Target, cell division protein ZapA from a Hyphomicrobiaceae bacterium: MIFRSMGQVSVTLNSRSYRLACEDGEEARLVELATHVKERVDALTTEFGQVGDERLLLMAALLIADELWDTREALEVQIEEATEMLRQLTEPDAPASEDDKSSGEAAKTA

Starting binder, a nanobody (VHH): EVQLVESGGGVVQPGGSLRLSCVASRIIFGSNAMAWYRQTPGNQRDWLATILGRVLKKYADSVKGRFTVSRDNAKNTVYLQMNSLRPEDTALYYCRDRKNGYWGQGTLVTVSS

Folding the sequences together gives this model.
Amino acid sequence: MIFRSMGQVSVTLNSRSYRLACEDGEEARLVELATHVKERVDALTTEFGQVGDERLLLMAALLIADELWDTREALEVQIEEATEMLRQLTEPDAPASEDDKSSGEAAKTA
Amino acid sequence: EVQLVESGGGVVQPGGSLRLSCVASRIIFGSNAMAWYRQTPGNQRDWLATILGRVLKKYADSVKGRFTVSRDNAKNTVYLQMNSLRPEDTALYYCRDRKNGYWGQGTLVTVSS
Repeated sequence: MIFRSMGQVSVTLNSRSYRLACEDGEEARLVELATHVKERVDALTTEFGQVGDERLLLMAALLIADELWDTREALEVQIEEATEMLRQLTEPDAPASEDDKSSGEAAKTA
Repeated sequence: EVQLVESGGGVVQPGGSLRLSCVASRIIFGSNAMAWYRQTPGNQRDWLATILGRVLKKYADSVKGRFTVSRDNAKNTVYLQMNSLRPEDTALYYCRDRKNGYWGQGTLVTVSS
């Protein structure tokens, strides 16, 4: 296992090349991930200049983490809205529980 | 094609505040750097602030401490909160997508007593 044949991917970040080992068949995914990182490194270099490779990679990791959090927050909102819509369509529910959550729809007629 | 539309400009007294908005006609990736610039007649556009992601922010010395850039990716909008405005802040304000090079049409801010 340790000595089996491995695939390789070459990635350029901030004008430095890195060779990354991977299992055969994993090359496309690794290239996709590395491209995602490279886009952030390039944006950081453009906007903040040469801040050192270690700091640059830390900042890229923070951007990616922030995107993850933003995506998780957006997904939670979408799930909550879809769940509420389904409840309203499938049950003649008591408005009080919906009103407690609603941001202003309680102003309906009647 | 992407259009950037600035709004929120107007006339305000010295010491006042304004909040500018920049809405994109298409999705702006959250990792695109967005920036604010301003221009007075006869001069080049001056860079004011850049935001990359939601938290990485950079400001020109002339506005640091008075202006705050922020973004709401769900609304595809970038903001510039301007506080403690001075007459020299009177200008046409532009937003720019730094990755793709797009500019907005500008919104006029006038600071006068």

The site is helical. Target L44, F48, M59, L62 and L63 form a hydrophobic patch, flanked by E39, R40, A43, T46, E47, D66 and D70. Residues are numbered sequentially along each chain, without an antibody scheme.

All structures and binding effects here are computed, not measured. Each candidate is made from, and compared with, the parent sequence, meaning the best design so far.

## Candidate 1

Should I expect R98Y to boost binding?

Prediction: No, expect a steep decline. Binder R98, in CDR3, forms a salt bridge with target E47. Tyrosine cannot supply that charge, which may be why no reliable binding arrangement emerges.

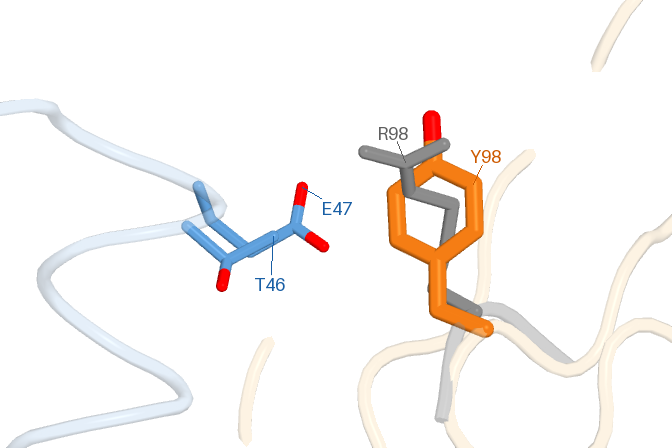
R98Y overlaid on the parent's pose near target T46 and E47, with the old side chain gray, the new one orange and target residues blue. Dashes in these pictures mark polar contacts in a single prediction; the text counts only contacts that most of the models share.

## Candidate 2

What happens to affinity when R54K is introduced?

Prediction: Affinity holds about steady. In CDR2, binder R54 pairs with target D66, D70 and E73. Lysine keeps the D70 salt bridge and a backbone hydrogen bond to D66, apparently enough here. The parent keeps arginine.

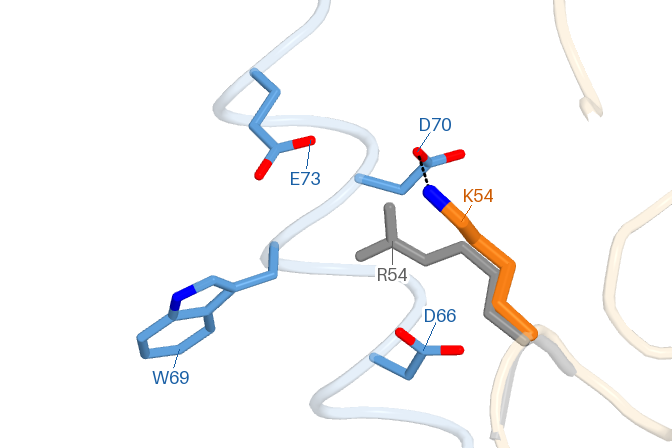
R54K beside target D66, W69, D70 and E73.

## Candidate 3

Is S31E+R54L a stronger or weaker binder?

Prediction: Much weaker. Binder S31, in CDR1, rests against target R40, while leucine cannot replace R54's salt bridges. The candidate has no dependable pose, and neither change can be blamed alone.

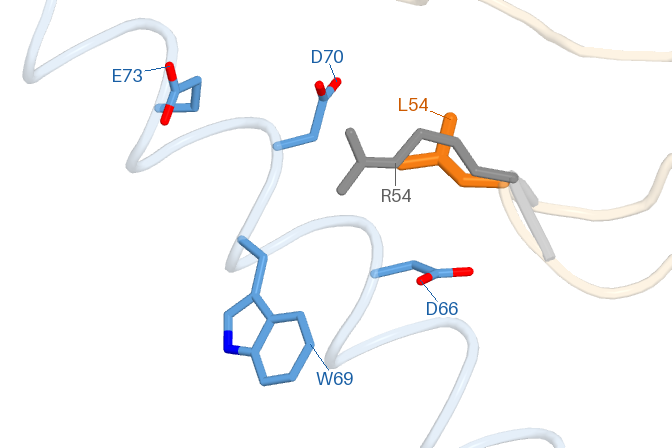
R54L beside target D66, W69, D70 and E73.

## Candidate 4

Should I expect R54N+L56R to improve binding?

Prediction: No, expect a large drop. Binder L56, in CDR2, lies against target F48, M59 and L63. Putting a charge on that oily patch while removing one beside the acids plausibly explains why no convincing complex forms.

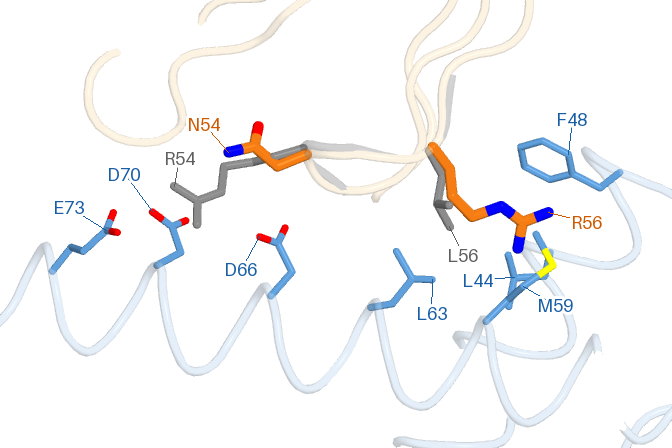
R54N+L56R overlaid on the parent's pose near target F48, M59, L63, D66 and D70.

## Candidate 5

How does affinity respond to G53K?

Prediction: It falls sharply. Binder G53, in CDR2, only grazes target L63 and D66. With lysine the pose becomes uncertain, perhaps because the loop needs glycine's small size or flexibility.

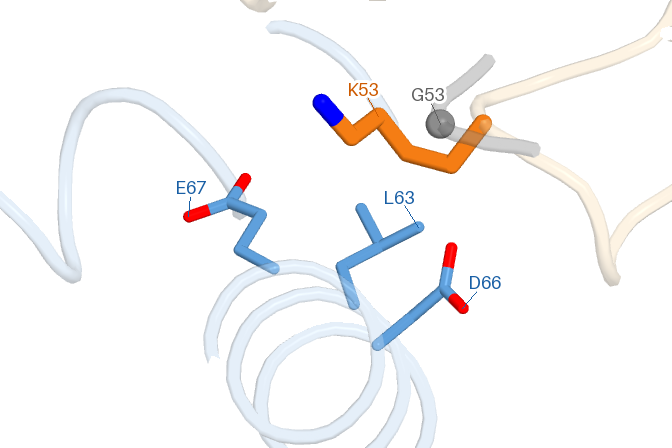
G53K near target L63, D66 and E67.

## Candidate 6

Which word fits binding by R54L+L56Y+R98L: stronger or weaker?

Prediction: Weaker. Binder Y56 adds contact with target L44 and a hydrogen bond to the M59 backbone. However, the two leucines give up both arginines' salt bridges, which probably outweighs any gain.

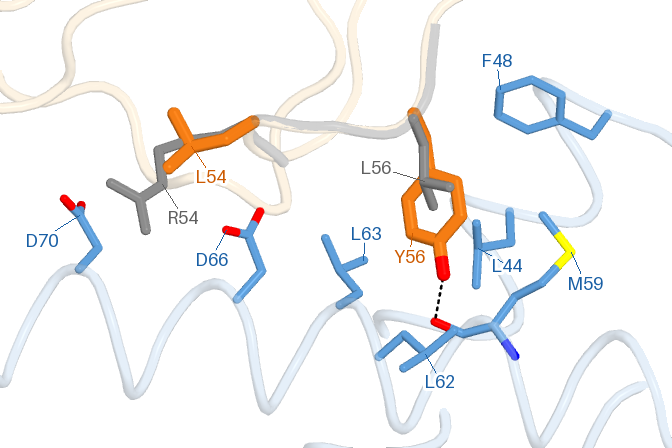
L56Y and R54L near target L44, F48, M59, D66 and D70.

## Candidate 7

Should I expect S31W to boost binding?

Prediction: Yes, a boost is likely. Serine touches only target R40, whereas tryptophan also reaches E39, A43 and E67. Its broad ring presumably buries more surface. S31W enters the parent sequence.

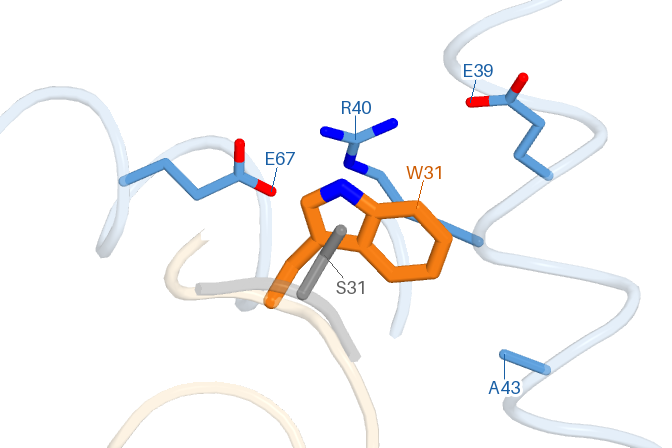
S31W against target E39, R40, A43 and E67.

## Candidate 8

What happens to affinity with G53V+R54N?

Prediction: It falls steeply. Binder V53 settles against target L63 and D66, but N54 has no lasting hold on the target. Lost salt bridges, a strained loop, or both could be responsible.

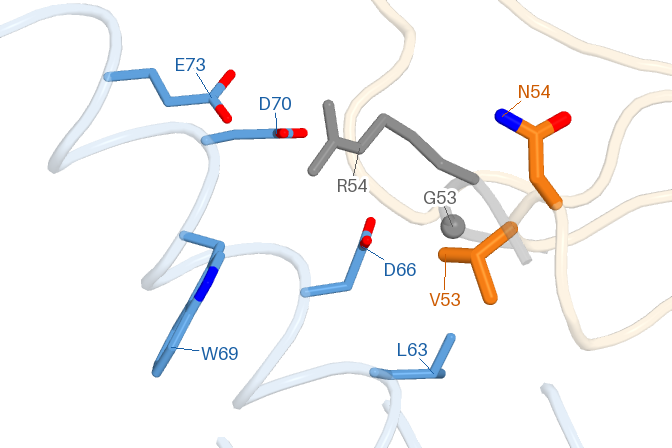
G53V+R54N near target L63, D66, D70 and E73.

## Candidate 9

Is binding stronger or weaker with N32I+V55L+L56F?

Prediction: Stronger. In CDR2, binder V55 only brushes target D66, while leucine rests on both L62 and D66. F56 adds target L44 and L62 to the old leucine's contacts. Binder position 32, in CDR1, makes no consistent contact before or after. Fuller hydrophobic coverage is the likely benefit, though no change is isolated. All three carry forward.

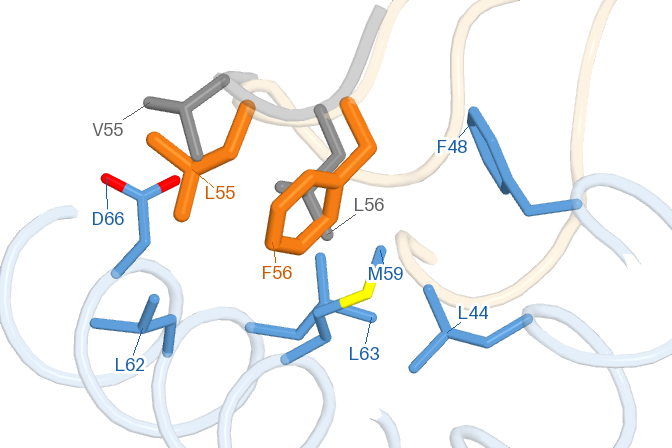
V55L and L56F against target L44, F48, M59, L62, L63 and D66.

## Candidate 10

Should I expect R98Y to boost binding in this newer parent?

Prediction: No, expect a decline. Tyrosine leans on target T46 in place of arginine's salt bridge with E47. Binder K58, in CDR2, now pairs with E47, but apparently does not make up the loss.

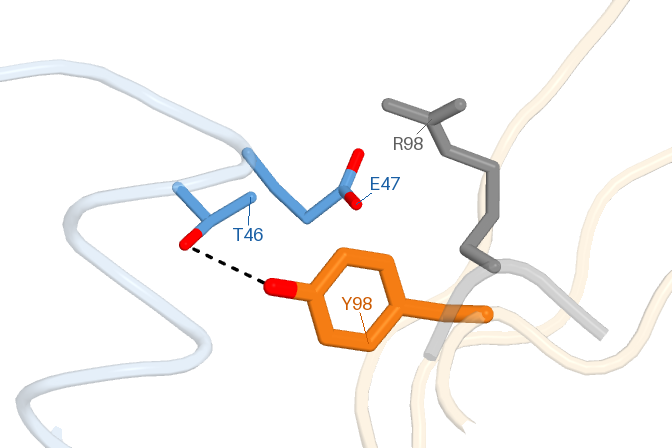
R98Y beside target T46 and E47.

## Candidate 11

What does G53S+F56Q do to affinity?

Prediction: Affinity drops sharply. Binder S53 hardly engages the target. Q56 hydrogen-bonds to the target M59 backbone but loses L44, L62 and L63, suggesting that a polar side chain covers this patch poorly. Binder framework residue N73 also loses its hydrogen bond to target D70.

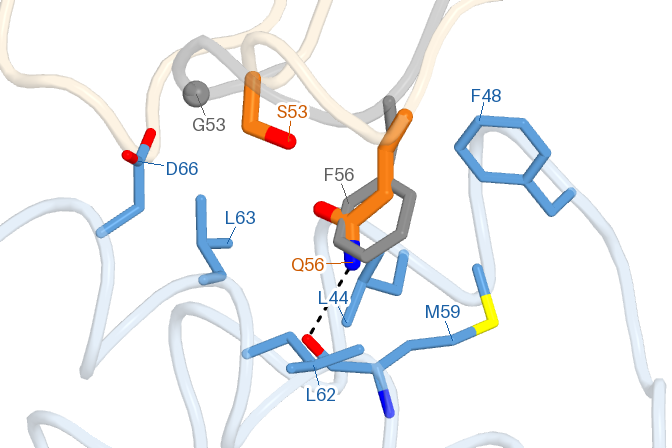
G53S+F56Q near target L44, F48, M59, L62 and L63.

## Candidate 12

Does L55V bind more strongly or more weakly?

Prediction: Neither; about equal. Valine keeps target D66 and gives up L62, while binder K58 gains packing against target E47. Leucine stays, though its extra reach seems to matter little by itself.

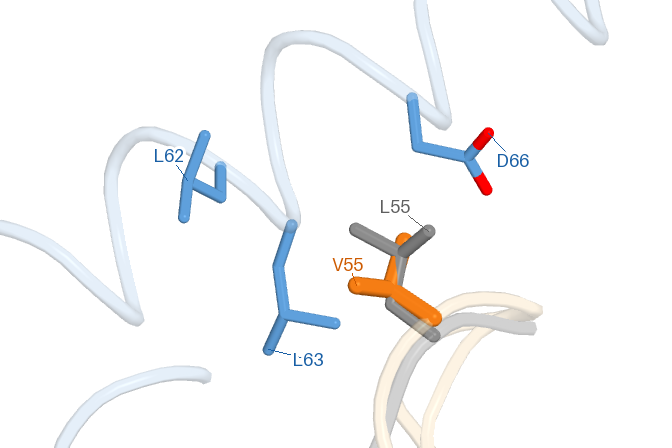
L55V near target L62, L63 and D66.

## Candidate 13

Should I expect L55S+F56A+R98K to improve binding?

Prediction: No, expect a large decline, with no trustworthy pose. Lysine preserves the charge facing target E47, so the likelier cause is shrinking the two binder side chains that cover the hydrophobic patch.

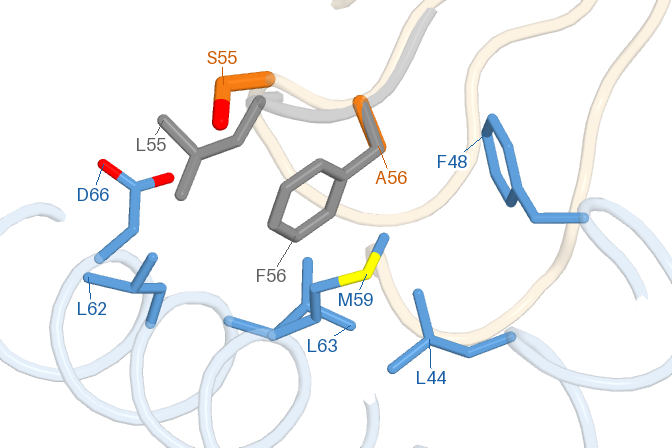
L55S and F56A overlaid on the parent's pose near target L44, F48, M59, L62 and L63.

## Candidate 14

What happens to affinity when T50H+L55F+R98Y is introduced?

Prediction: It falls a long way. Binder T50, in CDR2, touches target E47, and histidine adds hydrogen bonds there. Yet R98's salt bridge and K58's hydrogen bond to the E47 backbone disappear, and F55 misses target L62. The new bonds seem a poor exchange.

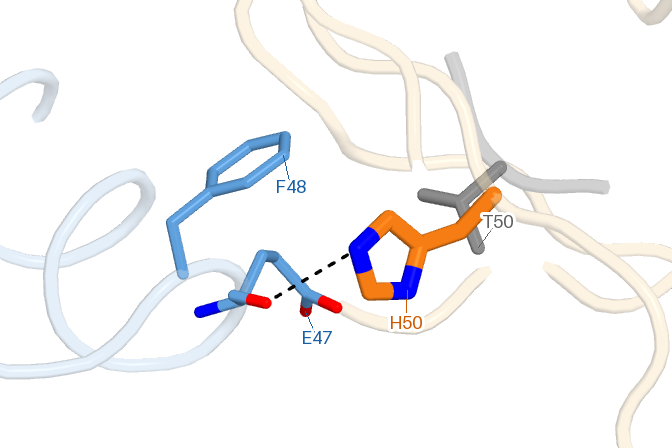
T50H beside target E47 and F48.

## Candidate 15

Is the W31S+L52V variant stronger or weaker?

Prediction: Stronger. Restoring serine removes binder position 31's contacts with target E39 and R40, but neighboring I32 takes over at R40. In CDR2, V52 keeps target L44 and trades A43, F48 and L63 for E47, while binder L55 reaches target L63. The loops may seat better, though neither change is tested alone. Both carry forward.

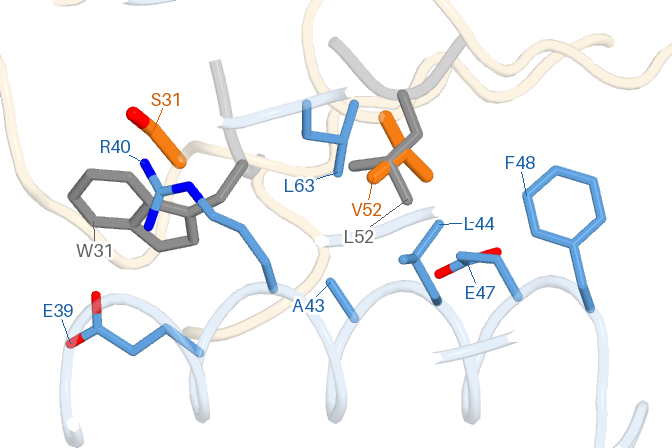
W31S+L52V near target E39, R40, L44, E47 and L63.

## Candidate 16

Should I expect F29W+V52G+K57L to boost binding?

Prediction: No, expect a steep decline. Glycine gives up binder V52's contacts with target L44 and E47, and binder K58 and N73 lose their salt bridge and hydrogen bond, respectively. Binder positions 29 (CDR1) and 57 (CDR2) make little or no contact either way, so a gap at 52 is plausible, although indirect effects remain possible.

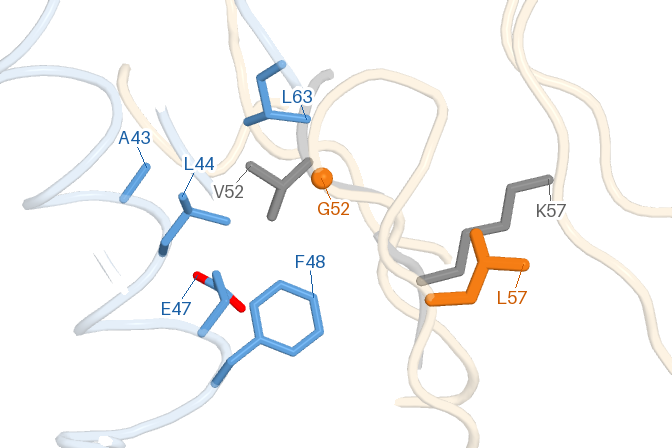
V52G and K57L near target L44, E47, F48 and L63.

## Candidate 17

How does affinity respond to L55W+F56M+K58W?

Prediction: It falls sharply, and no credible pose remains. The changes put a bulky ring where binder L55 meets target L62 and L63, remove the ring at 56, and erase K58's charge beside target E47. Any of these could contribute.

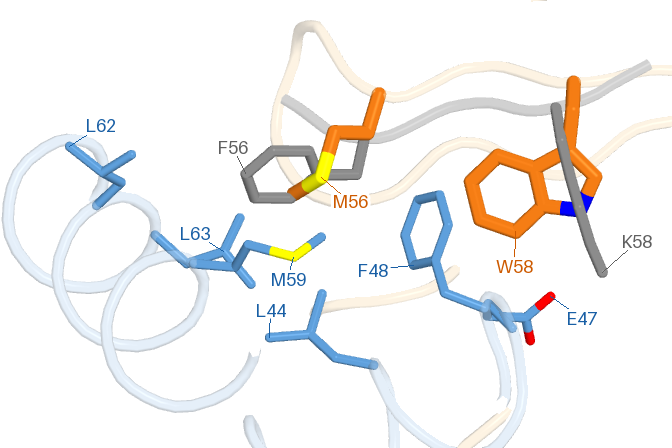
F56M and K58W near target L44, E47, F48, M59 and L63.

## The resulting design

Candidate 15 is the best overall, differing from the start by N32I+L52V+V55L+L56F. It is predicted to bind far better than the starting binder, with moderate confidence in the modelled interface.

Final sequence: EVQLVESGGGVVQPGGSLRLSCVASRIIFGSIAMAWYRQTPGNQRDWLATIVGRLFKKYADSVKGRFTVSRDNAKNTVYLQMNSLRPEDTALYYCRDRKNGYWGQGTLVTVSS

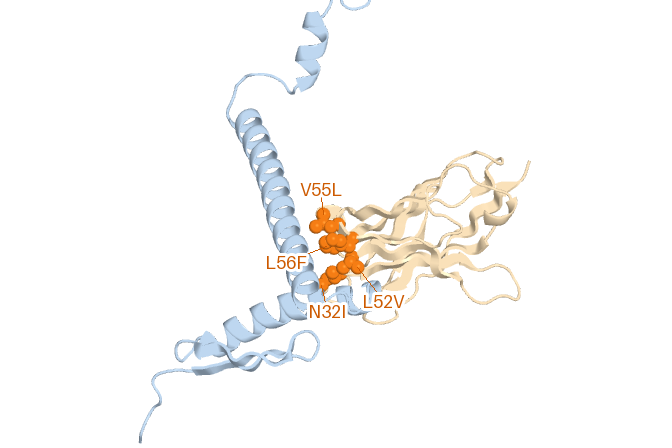
The final complex, with the target pale blue, the binder pale orange and side chains that differ from the start as orange spheres.

## What this target wants

The predictions favor a hydrophobic center with positive charges on either side. Binder F56 spans target L44, F48, M59, L62 and L63, supported by medium-sized aliphatic residues at 52 and 55. Binder I32 covers target E39 and R40. Tryptophan at 31 helps in an earlier parent but is absent from the best design.

On one flank, binder R98 and K58 pair with target E47, and K99 with E39. On the other, arginine or lysine at binder position 54 faces target D66 and D70, with binder N73 hydrogen-bonding to D70.

The predictions argue against tyrosine at 98 and lysine at 53, where glycine is the safest choice. Less directly, since these changes come in combinations, they discourage a neutral residue at 54, glycine at 52, and a small, strongly polar or charged side chain at 56.